# Redesigning a minibinder against a single-stranded DNA-binding protein

Our target is the single-stranded DNA-binding protein from Pseudonocardiaceae.

Target sequence: MSLPSMSGTGNLVEDPTVRFTAAGKAVCEFRIAFNSRKFNKSSQEWEDGASCYLKATAWDQLAENISESLRKGATVNVVGRLKTDEWDDKNGGGKRSATVLELDSCGPDLGRATAAVNKVSRSTSGGGFGTPRPTGPVVGADDDPWGTPPAGKAGQDDEPPF

Starting minibinder: SREEALFARALAFIEAVAKGGLSSREIREALRRYARENFPGLSAGETGNYFYRALNALRDRLSDEDYRAVSRQIFTVIRELARQ

Co-folded model of the target and the binder:
Amino acid sequence: MSLPSMSGTGNLVEDPTVRFTAAGKAVCEFRIAFNSRKFNKSSQEWEDGASCYLKATAWDQLAENISESLRKGATVNVVGRLKTDEWDDKNGGGKRSATVLELDSCGPDLGRATAAVNKVSRSTSGGGFGTPRPTGPVVGADDDPWGTPPAGKAGQDDEPPF
Amino acid sequence: SREEALFARALAFIEAVAKGGLSSREIREALRRYARENFPGLSAGETGNYFYRALNALRDRLSDEDYRAVSRQIFTVIRELARQ
């Protein structure tokens, strides 16, 4: 059994906020609004429908990427899981709870915006001494990315070419 | 309080780093030294929270480029500290 999943397109209603746990894990939090539209047959115009507001959280590298990339007002596509958070009311009113969207993925919606995409690098250096981070094609006699496969069979086991 | 004093110092420090025209390496070295000198005994998370609270307080006073440059180095340094 797992928590229910959802996906949707929504808008950030606040800037993402980052904090760190004691162990140094990053978490990014923000509220997201999902809004529907409905067609009014009398006016022949689309008008506002229902709204859904959720607190969203993301962890680790996703948290860093969201905090770097997105601001209040951004439209985003999200996939994640819903969970209930509980806490005690400071004023002794008993437990409080809220449904939170824990993000598996998040990206800018490009329907009305553009984005520059930069691949993040893994921060692990030193797996081998002086190993450079780049994983580009093995340099042989060709510079064409569609040219001859790298020498040896081991060079054919990597990422898809597209 | 002690927390308020630590935050106020961190705020002044982060503003100077963000506006100082520093390279990524210089920002990381400044963050490491500051944490060692001003946050002895704090966890990696506590250190990151002082730095990031300070950075967020400056968000409207920094360009997006300067904000991102410091933010990336905070994440890098905190990951380092968490491994120690």

Every structure and every effect on binding here is a computed prediction, not a measurement.

## Proline in place of Arg59, tryptophan in place of Arg72

We begin with this pair of binder swaps, which is predicted to destabilize the complex severely. Arg59, in helix 3, lies against the target's Asp15 and Arg71 and hydrogen-bonds to its Pro16 backbone. Proline keeps none of this and tends to distort helices. In helix 4, tryptophan still reaches target Glu68 and adds Thr135, but cannot form arginine's salt bridge. The binder shifts, and either swap could be responsible.

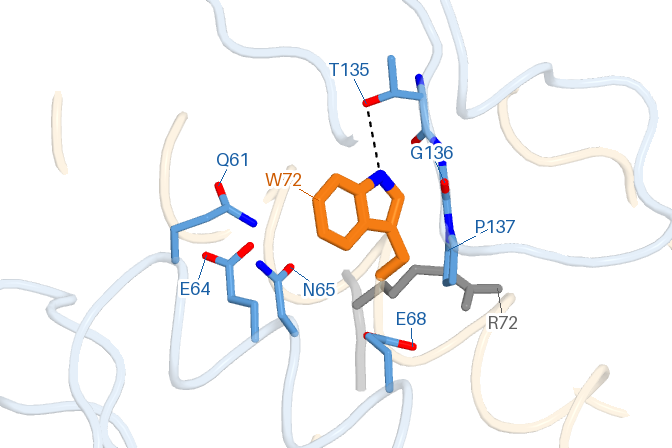
Tryptophan in place of Arg72 near target Glu68 and Thr135, with the old side chain gray, the new one orange and target residues blue. Each close-up shows one of several predicted models, with close polar atoms joined by dashes; some don't hold up in repeat predictions, and the text doesn't count them.

## Leucine in place of Ser43, methionine in place of Asn49

Against the starting design, still our baseline, these swaps are predicted to diminish binding. Ser43, in a loop, hydrogen-bonds to the target backbone at Ala22, and Asn49, in helix 3, does so at Phe20. Neither hydrophobic side chain can donate such a bond. Leucine stays against target Ala22, methionine only grazes target Phe20, and the binder moves.

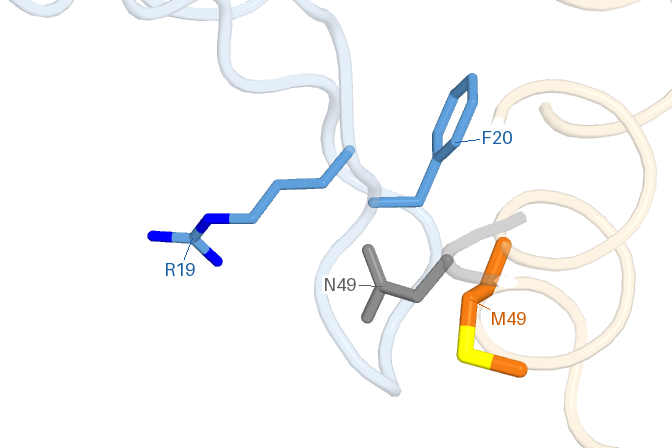
Methionine in place of Asn49, beside target Arg19 and Phe20.

## Proline in place of Glu3, asparagine in place of Ser71

This variant is predicted to stabilize the complex, and it becomes the baseline. Position 3, in helix 1, has no lasting target contact either way. In helix 4, Ser71 merely brushes target Ser67, whereas the longer asparagine hydrogen-bonds to both Ser67 and Glu68. That suggests an explanation, though the swaps are never tested apart. As the binder resettles, its Asn56 meets target Thr17, and its hydrogen bonds to target Ala22 disappear.

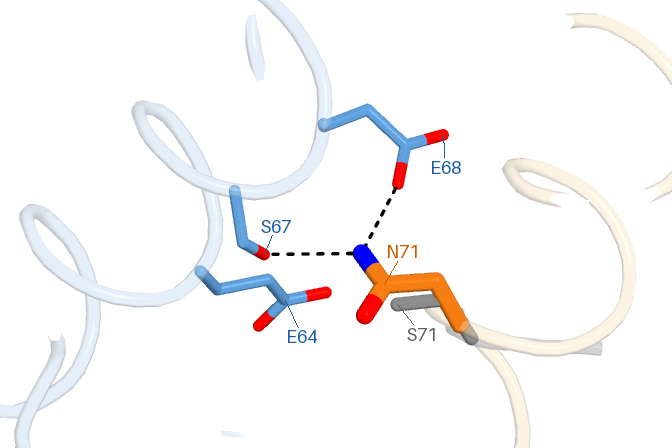
Asparagine in place of Ser71, with target Glu64, Ser67 and Glu68.

## Glutamine in place of Arg59, phenylalanine in place of Ile78

On the new baseline, this combination is predicted to be strongly deleterious. Glutamine rests on target Asp15 instead of Arg71, while phenylalanine in helix 4 touches target Phe20, as isoleucine does. Removing a positive charge near target Arg71 might sound helpful, but the binder shifts and its Asp60 loses a salt bridge to that very residue.

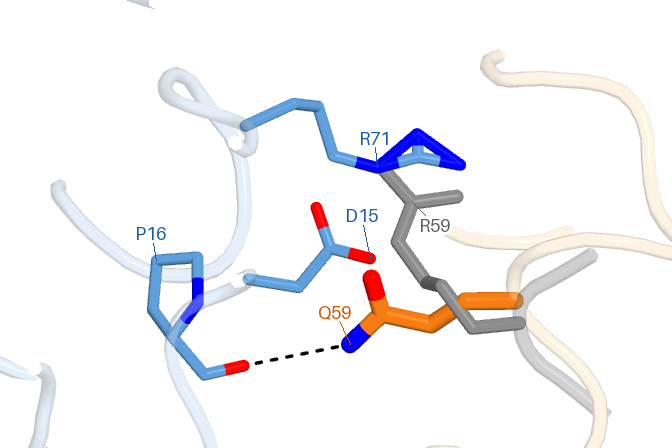
Glutamine in place of Arg59, near target Asp15, Pro16 and Arg71.

## Tyrosine in place of Arg32

A tyrosine here in helix 2 is predicted to destabilize the complex. Neither side chain holds a contact with the target, yet the binder repositions, losing its touch on target Thr17 and Asn71's hydrogen bond to target Glu68. The contacts at position 32 do not explain this result.

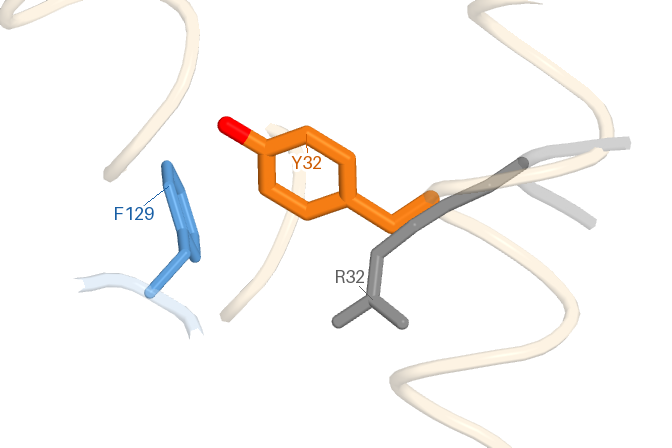
Tyrosine in place of Arg32, shown with target Phe129.

## Isoleucine in place of Asn49

This single swap is predicted to diminish binding sharply. Asparagine nestles against the target's Arg19 and Phe20 and hydrogen-bonds to the Phe20 backbone, whereas isoleucine scarcely reaches Phe20. With no second swap involved, we can infer that this target strand favors a polar partner that fits its backbone.

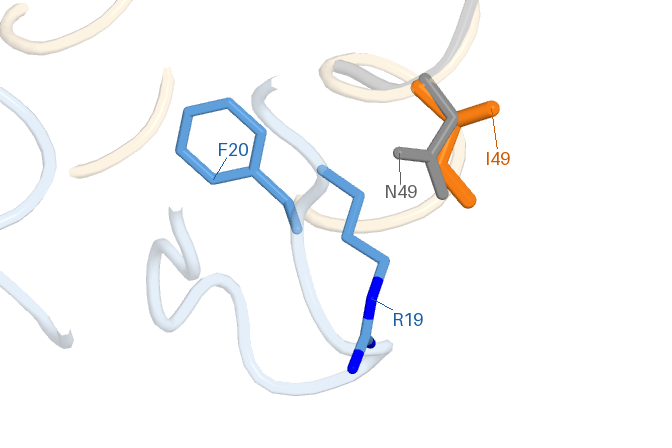
Isoleucine in place of Asn49, beside target Arg19 and Phe20.

## Isoleucine in place of Gly48

One position earlier in helix 3, isoleucine is predicted to be highly deleterious. Glycine hardly touches target Phe20, and isoleucine packs against it, which looks like a gain. Meanwhile, binder Asn71 loses its hydrogen bond to target Glu68. Perhaps the branched side chain crowds the interface, but the contacts do not clearly account for so large a penalty.

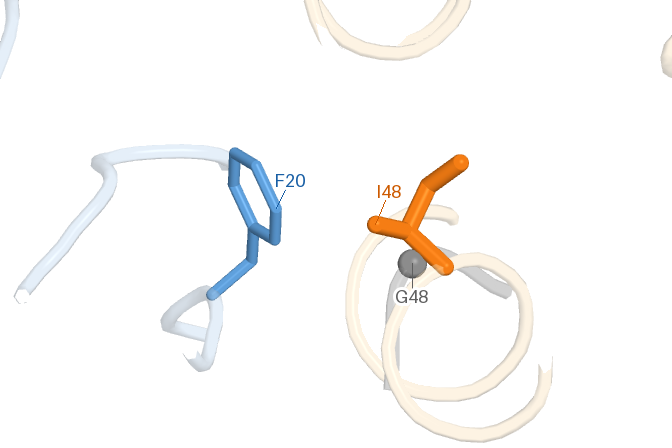
Isoleucine in place of Gly48, next to target Phe20.

## Asparagine in place of Arg79

This swap in helix 4 is predicted to destabilize the complex greatly. Arg79 forms a salt bridge with target Glu64, and asparagine has neither its charge nor its reach. Losing that pairing is a plausible cause, but the variant's placement on the target is too uncertain for us to describe new contacts.

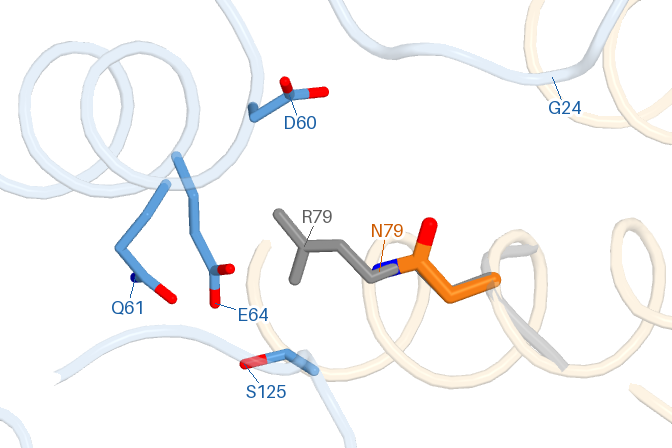
Asparagine in place of Arg79, overlaid on the baseline's pose, near target Gln61 and Glu64.

## Phenylalanine in place of Tyr52

Phenylalanine at this helix 3 position is predicted to boost binding, so we carry it forward. Both rings sit against the target's Val18 and Phe20. The difference is a hydroxyl, which may be unwelcome on such a hydrophobic patch. Notice that binder Asn71 loses its bond to target Glu68 here too, so that loss alone is unlikely to explain the earlier setbacks.

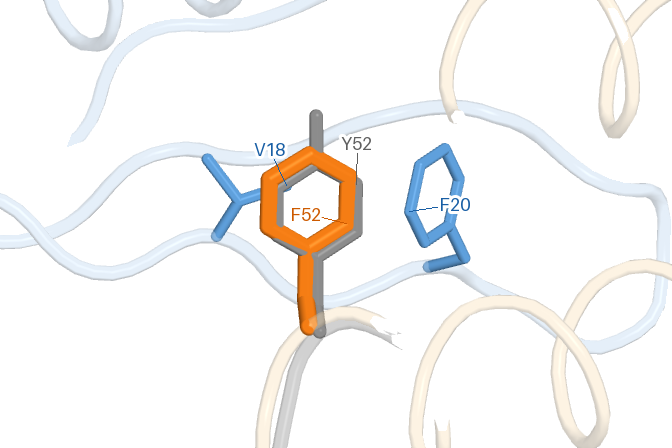
Phenylalanine in place of Tyr52, with target Val18 and Phe20.

## Glutamate in place of Arg59, histidine in place of Arg68

Together, these swaps are predicted to diminish binding greatly. Glutamate gains a salt bridge with target Arg71, but brings its negative charge close to target Asp15. Histidine, in helix 4, keeps arginine's contacts with target Glu68 and adds a hydrogen bond. The binder shifts, however, and its Asp64 loses its own bridge to target Arg71. One charge pair seems to come at the price of another.

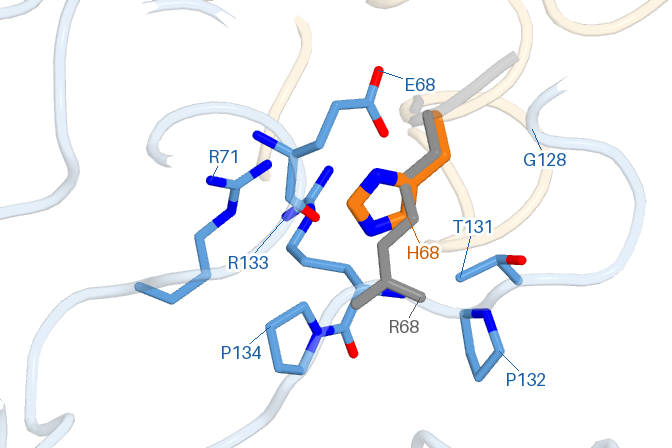
Histidine in place of Arg68, near target Glu68 and Arg71, with the old binder overlaid on the new pose.

## Lysine in place of Asp60, phenylalanine in place of Ile78

This pairing is predicted to be deleterious. Asp60, in helix 3, forms a salt bridge with target Arg71, despite lying near target Asp15. Lysine reverses the charge and finds no stable partner, while position 78 stays on target Phe20 as the binder moves. The lost bridge may matter, but so may the bulky phenylalanine, now present in two unfavorable variants.

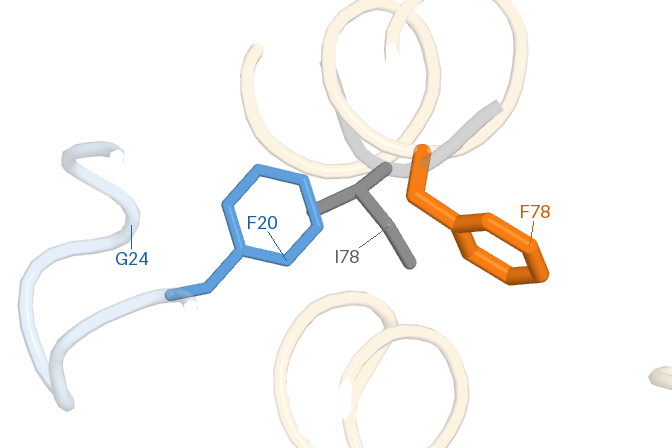
Phenylalanine in place of Ile78, beside target Phe20 and Gly24.

## Glutamate in place of Asn49, serine in place of Asp60

These two helix 3 swaps are predicted to destabilize the complex severely. Neither new residue engages the target, so both the hydrogen bond to its Phe20 backbone and a salt bridge to its Arg71 vanish. In the altered pose, binder Arg59 pairs with target Asp15, apparently too little compensation.

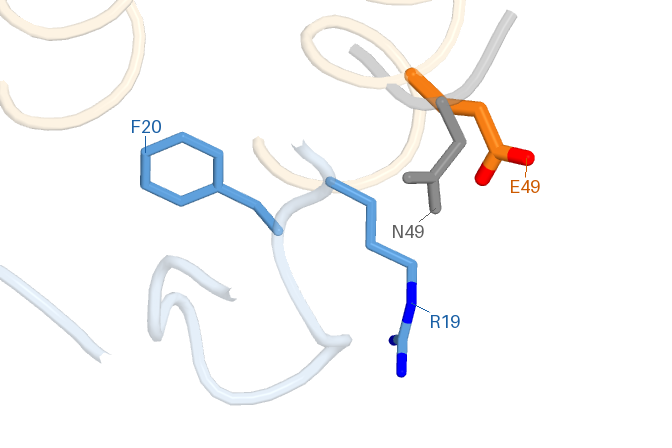
Glutamate in place of Asn49, with target Arg19 and Phe20.

## Glutamate in place of Asp60, glutamine in place of Tyr67

This variant is predicted to diminish binding. Glutamate preserves the negative charge yet loses the bridge to target Arg71, suggesting that length matters at position 60. In helix 4, glutamine exchanges tyrosine's faint touch on target Ser67 for a hydrogen bond to target Arg71. Binder Arg68 also lets go of the backbone of target Glu68.

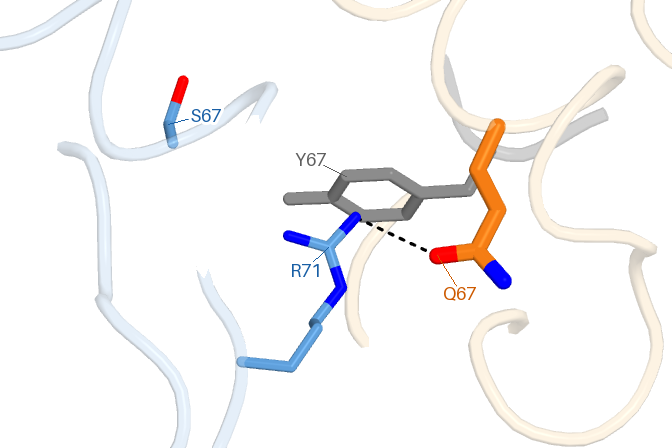
Glutamine in place of Tyr67, near target Ser67 and Arg71.

## Asparagine in place of Ser43

This loop swap is predicted to be roughly neutral, and the baseline keeps its serine. By now Ser43 only skims target Ala22, and asparagine makes no persistent contact, so there seems to be little at stake.

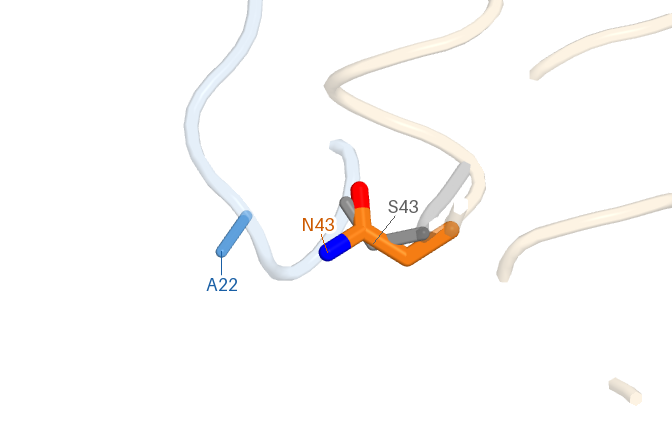
Asparagine in place of Ser43, near target Ala22.

## Tyrosine in place of Arg59, valine in place of Asn71

The combination is predicted to be strongly deleterious. Tyrosine looks comfortable, lying against the target's Asp15 and Arg71 and hydrogen-bonding to the latter. Valine touches target Glu68 but cannot keep asparagine's hydrogen bond to target Ser67, and its branched shape suits helices poorly. Still, every variant that replaces Arg59 fares badly, so we cannot blame valine alone.

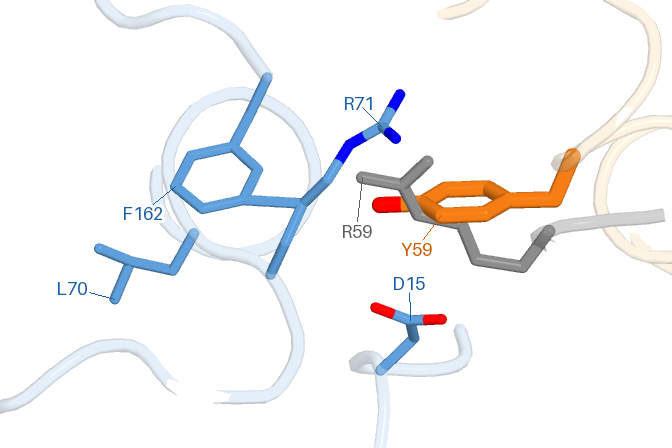
Tyrosine in place of Arg59, with target Asp15, Leu70 and Arg71.

## Alanine in place of Gly45, valine in place of Ile78

These swaps are predicted to be beneficial, and both join the baseline. Alanine, in helix 3, lightly touches the target's Phe20, Thr21 and Gly24, much as glycine does, and valine keeps isoleucine's contact with target Phe20. The contacts offer no clear reason for the gain, and binder Arg68 and Phe75 even lose some. Alanine may steady its helix, or the smaller valine may fit more easily.

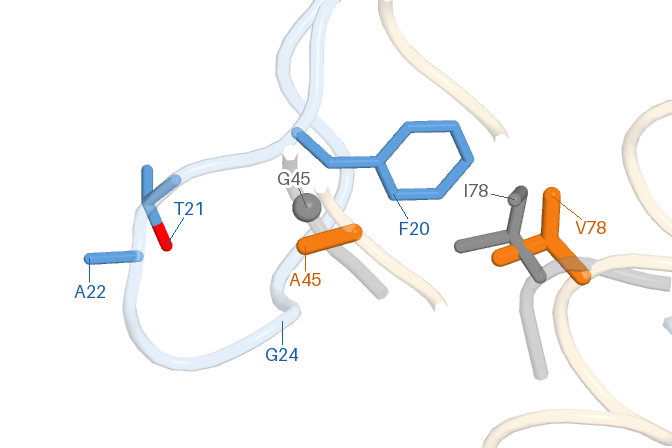
Alanine in place of Gly45 and valine in place of Ile78, around target Phe20, Thr21, Ala22 and Gly24.

## Phenylalanine in place of Asn49, methionine in place of Asn56

Replacing these two helix 3 asparagines is predicted to destabilize the complex. Phenylalanine gives up the hold on the target's Arg19 and Phe20, and methionine touches target Asp15 instead of Thr17. The shifted binder gains hydrogen bonds to the target backbone at Ser67 and Glu68, but its Asp64 loses the salt bridge to target Arg71.

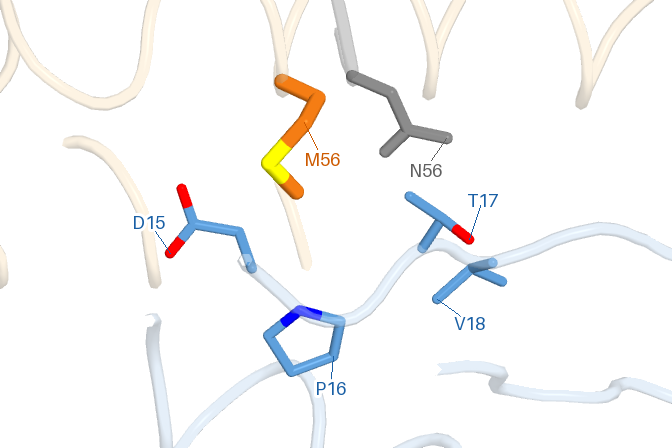
Methionine in place of Asn56, alongside target Asp15, Pro16, Thr17 and Val18.

## Leucine in place of Asn49, methionine in place of Phe75

This variant is predicted to diminish binding sharply. Methionine, in helix 4, covers the same target residues as phenylalanine: Val18, Phe20 and Glu64. Leucine is about the size of asparagine but lacks its amide and makes no lasting contact, and the binder moves. That fits the other swaps at position 49, although losing the aromatic ring may also contribute.

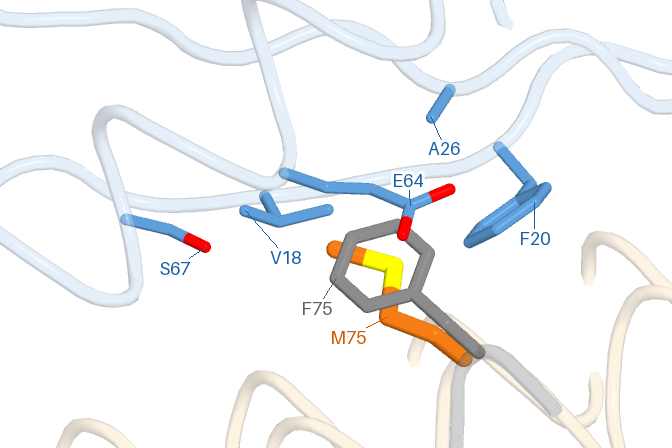
Methionine in place of Phe75, among target Val18, Phe20 and Glu64.

## The final design and what this target wants

The best design overall has proline in place of Glu3, alanine in place of Gly45, phenylalanine in place of Tyr52, asparagine in place of Ser71 and valine in place of Ile78. Together they are predicted to boost binding greatly over the start, and the interface is modelled with confidence.

Final sequence: SRPEALFARALAFIEAVAKGGLSSREIREALRRYARENFPGLSAAETGNYFFRALNALRDRLSDEDYRAVNRQIFTVVRELARQ

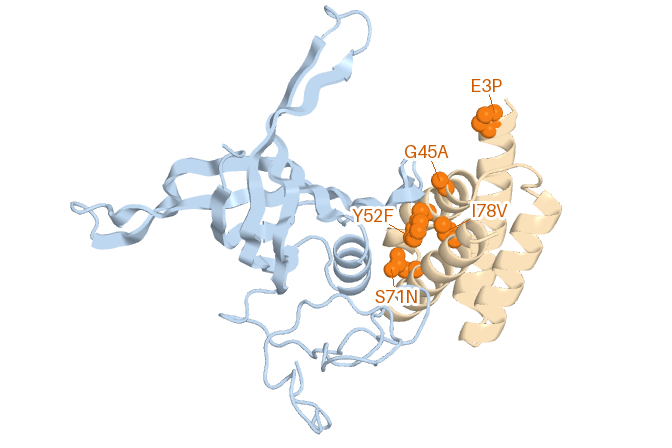
The final complex, with the target pale blue, the binder pale orange and side chains that differ from the start as orange spheres.

So what do the predictions favor? Over the target's Val18 and Phe20, they favor a hydrophobic surface, supplied here by binder Phe52, Phe75 and Val78. Beside it, they favor small residues, Ala45 and Gly48, and an asparagine at 49 to hydrogen-bond with the target backbone.

Around that center, the favored binder is polar. Its Asn71 bonds to target Ser67, its Arg72 and Arg79 pair with target Glu68 and Glu64, and its Asp60 and Asp64 both pair with target Arg71. It also keeps Arg59 despite the like charge nearby, though that position is only ever changed alongside another.

The predictions argue most directly against isoleucine at 48 or 49 and against losing arginine to asparagine at 79, since each is tested alone. Paired swaps also caution against other replacements at 49, changes at 59 or 60, and phenylalanine at 78. On this target, an added contact is no guarantee of better predicted binding.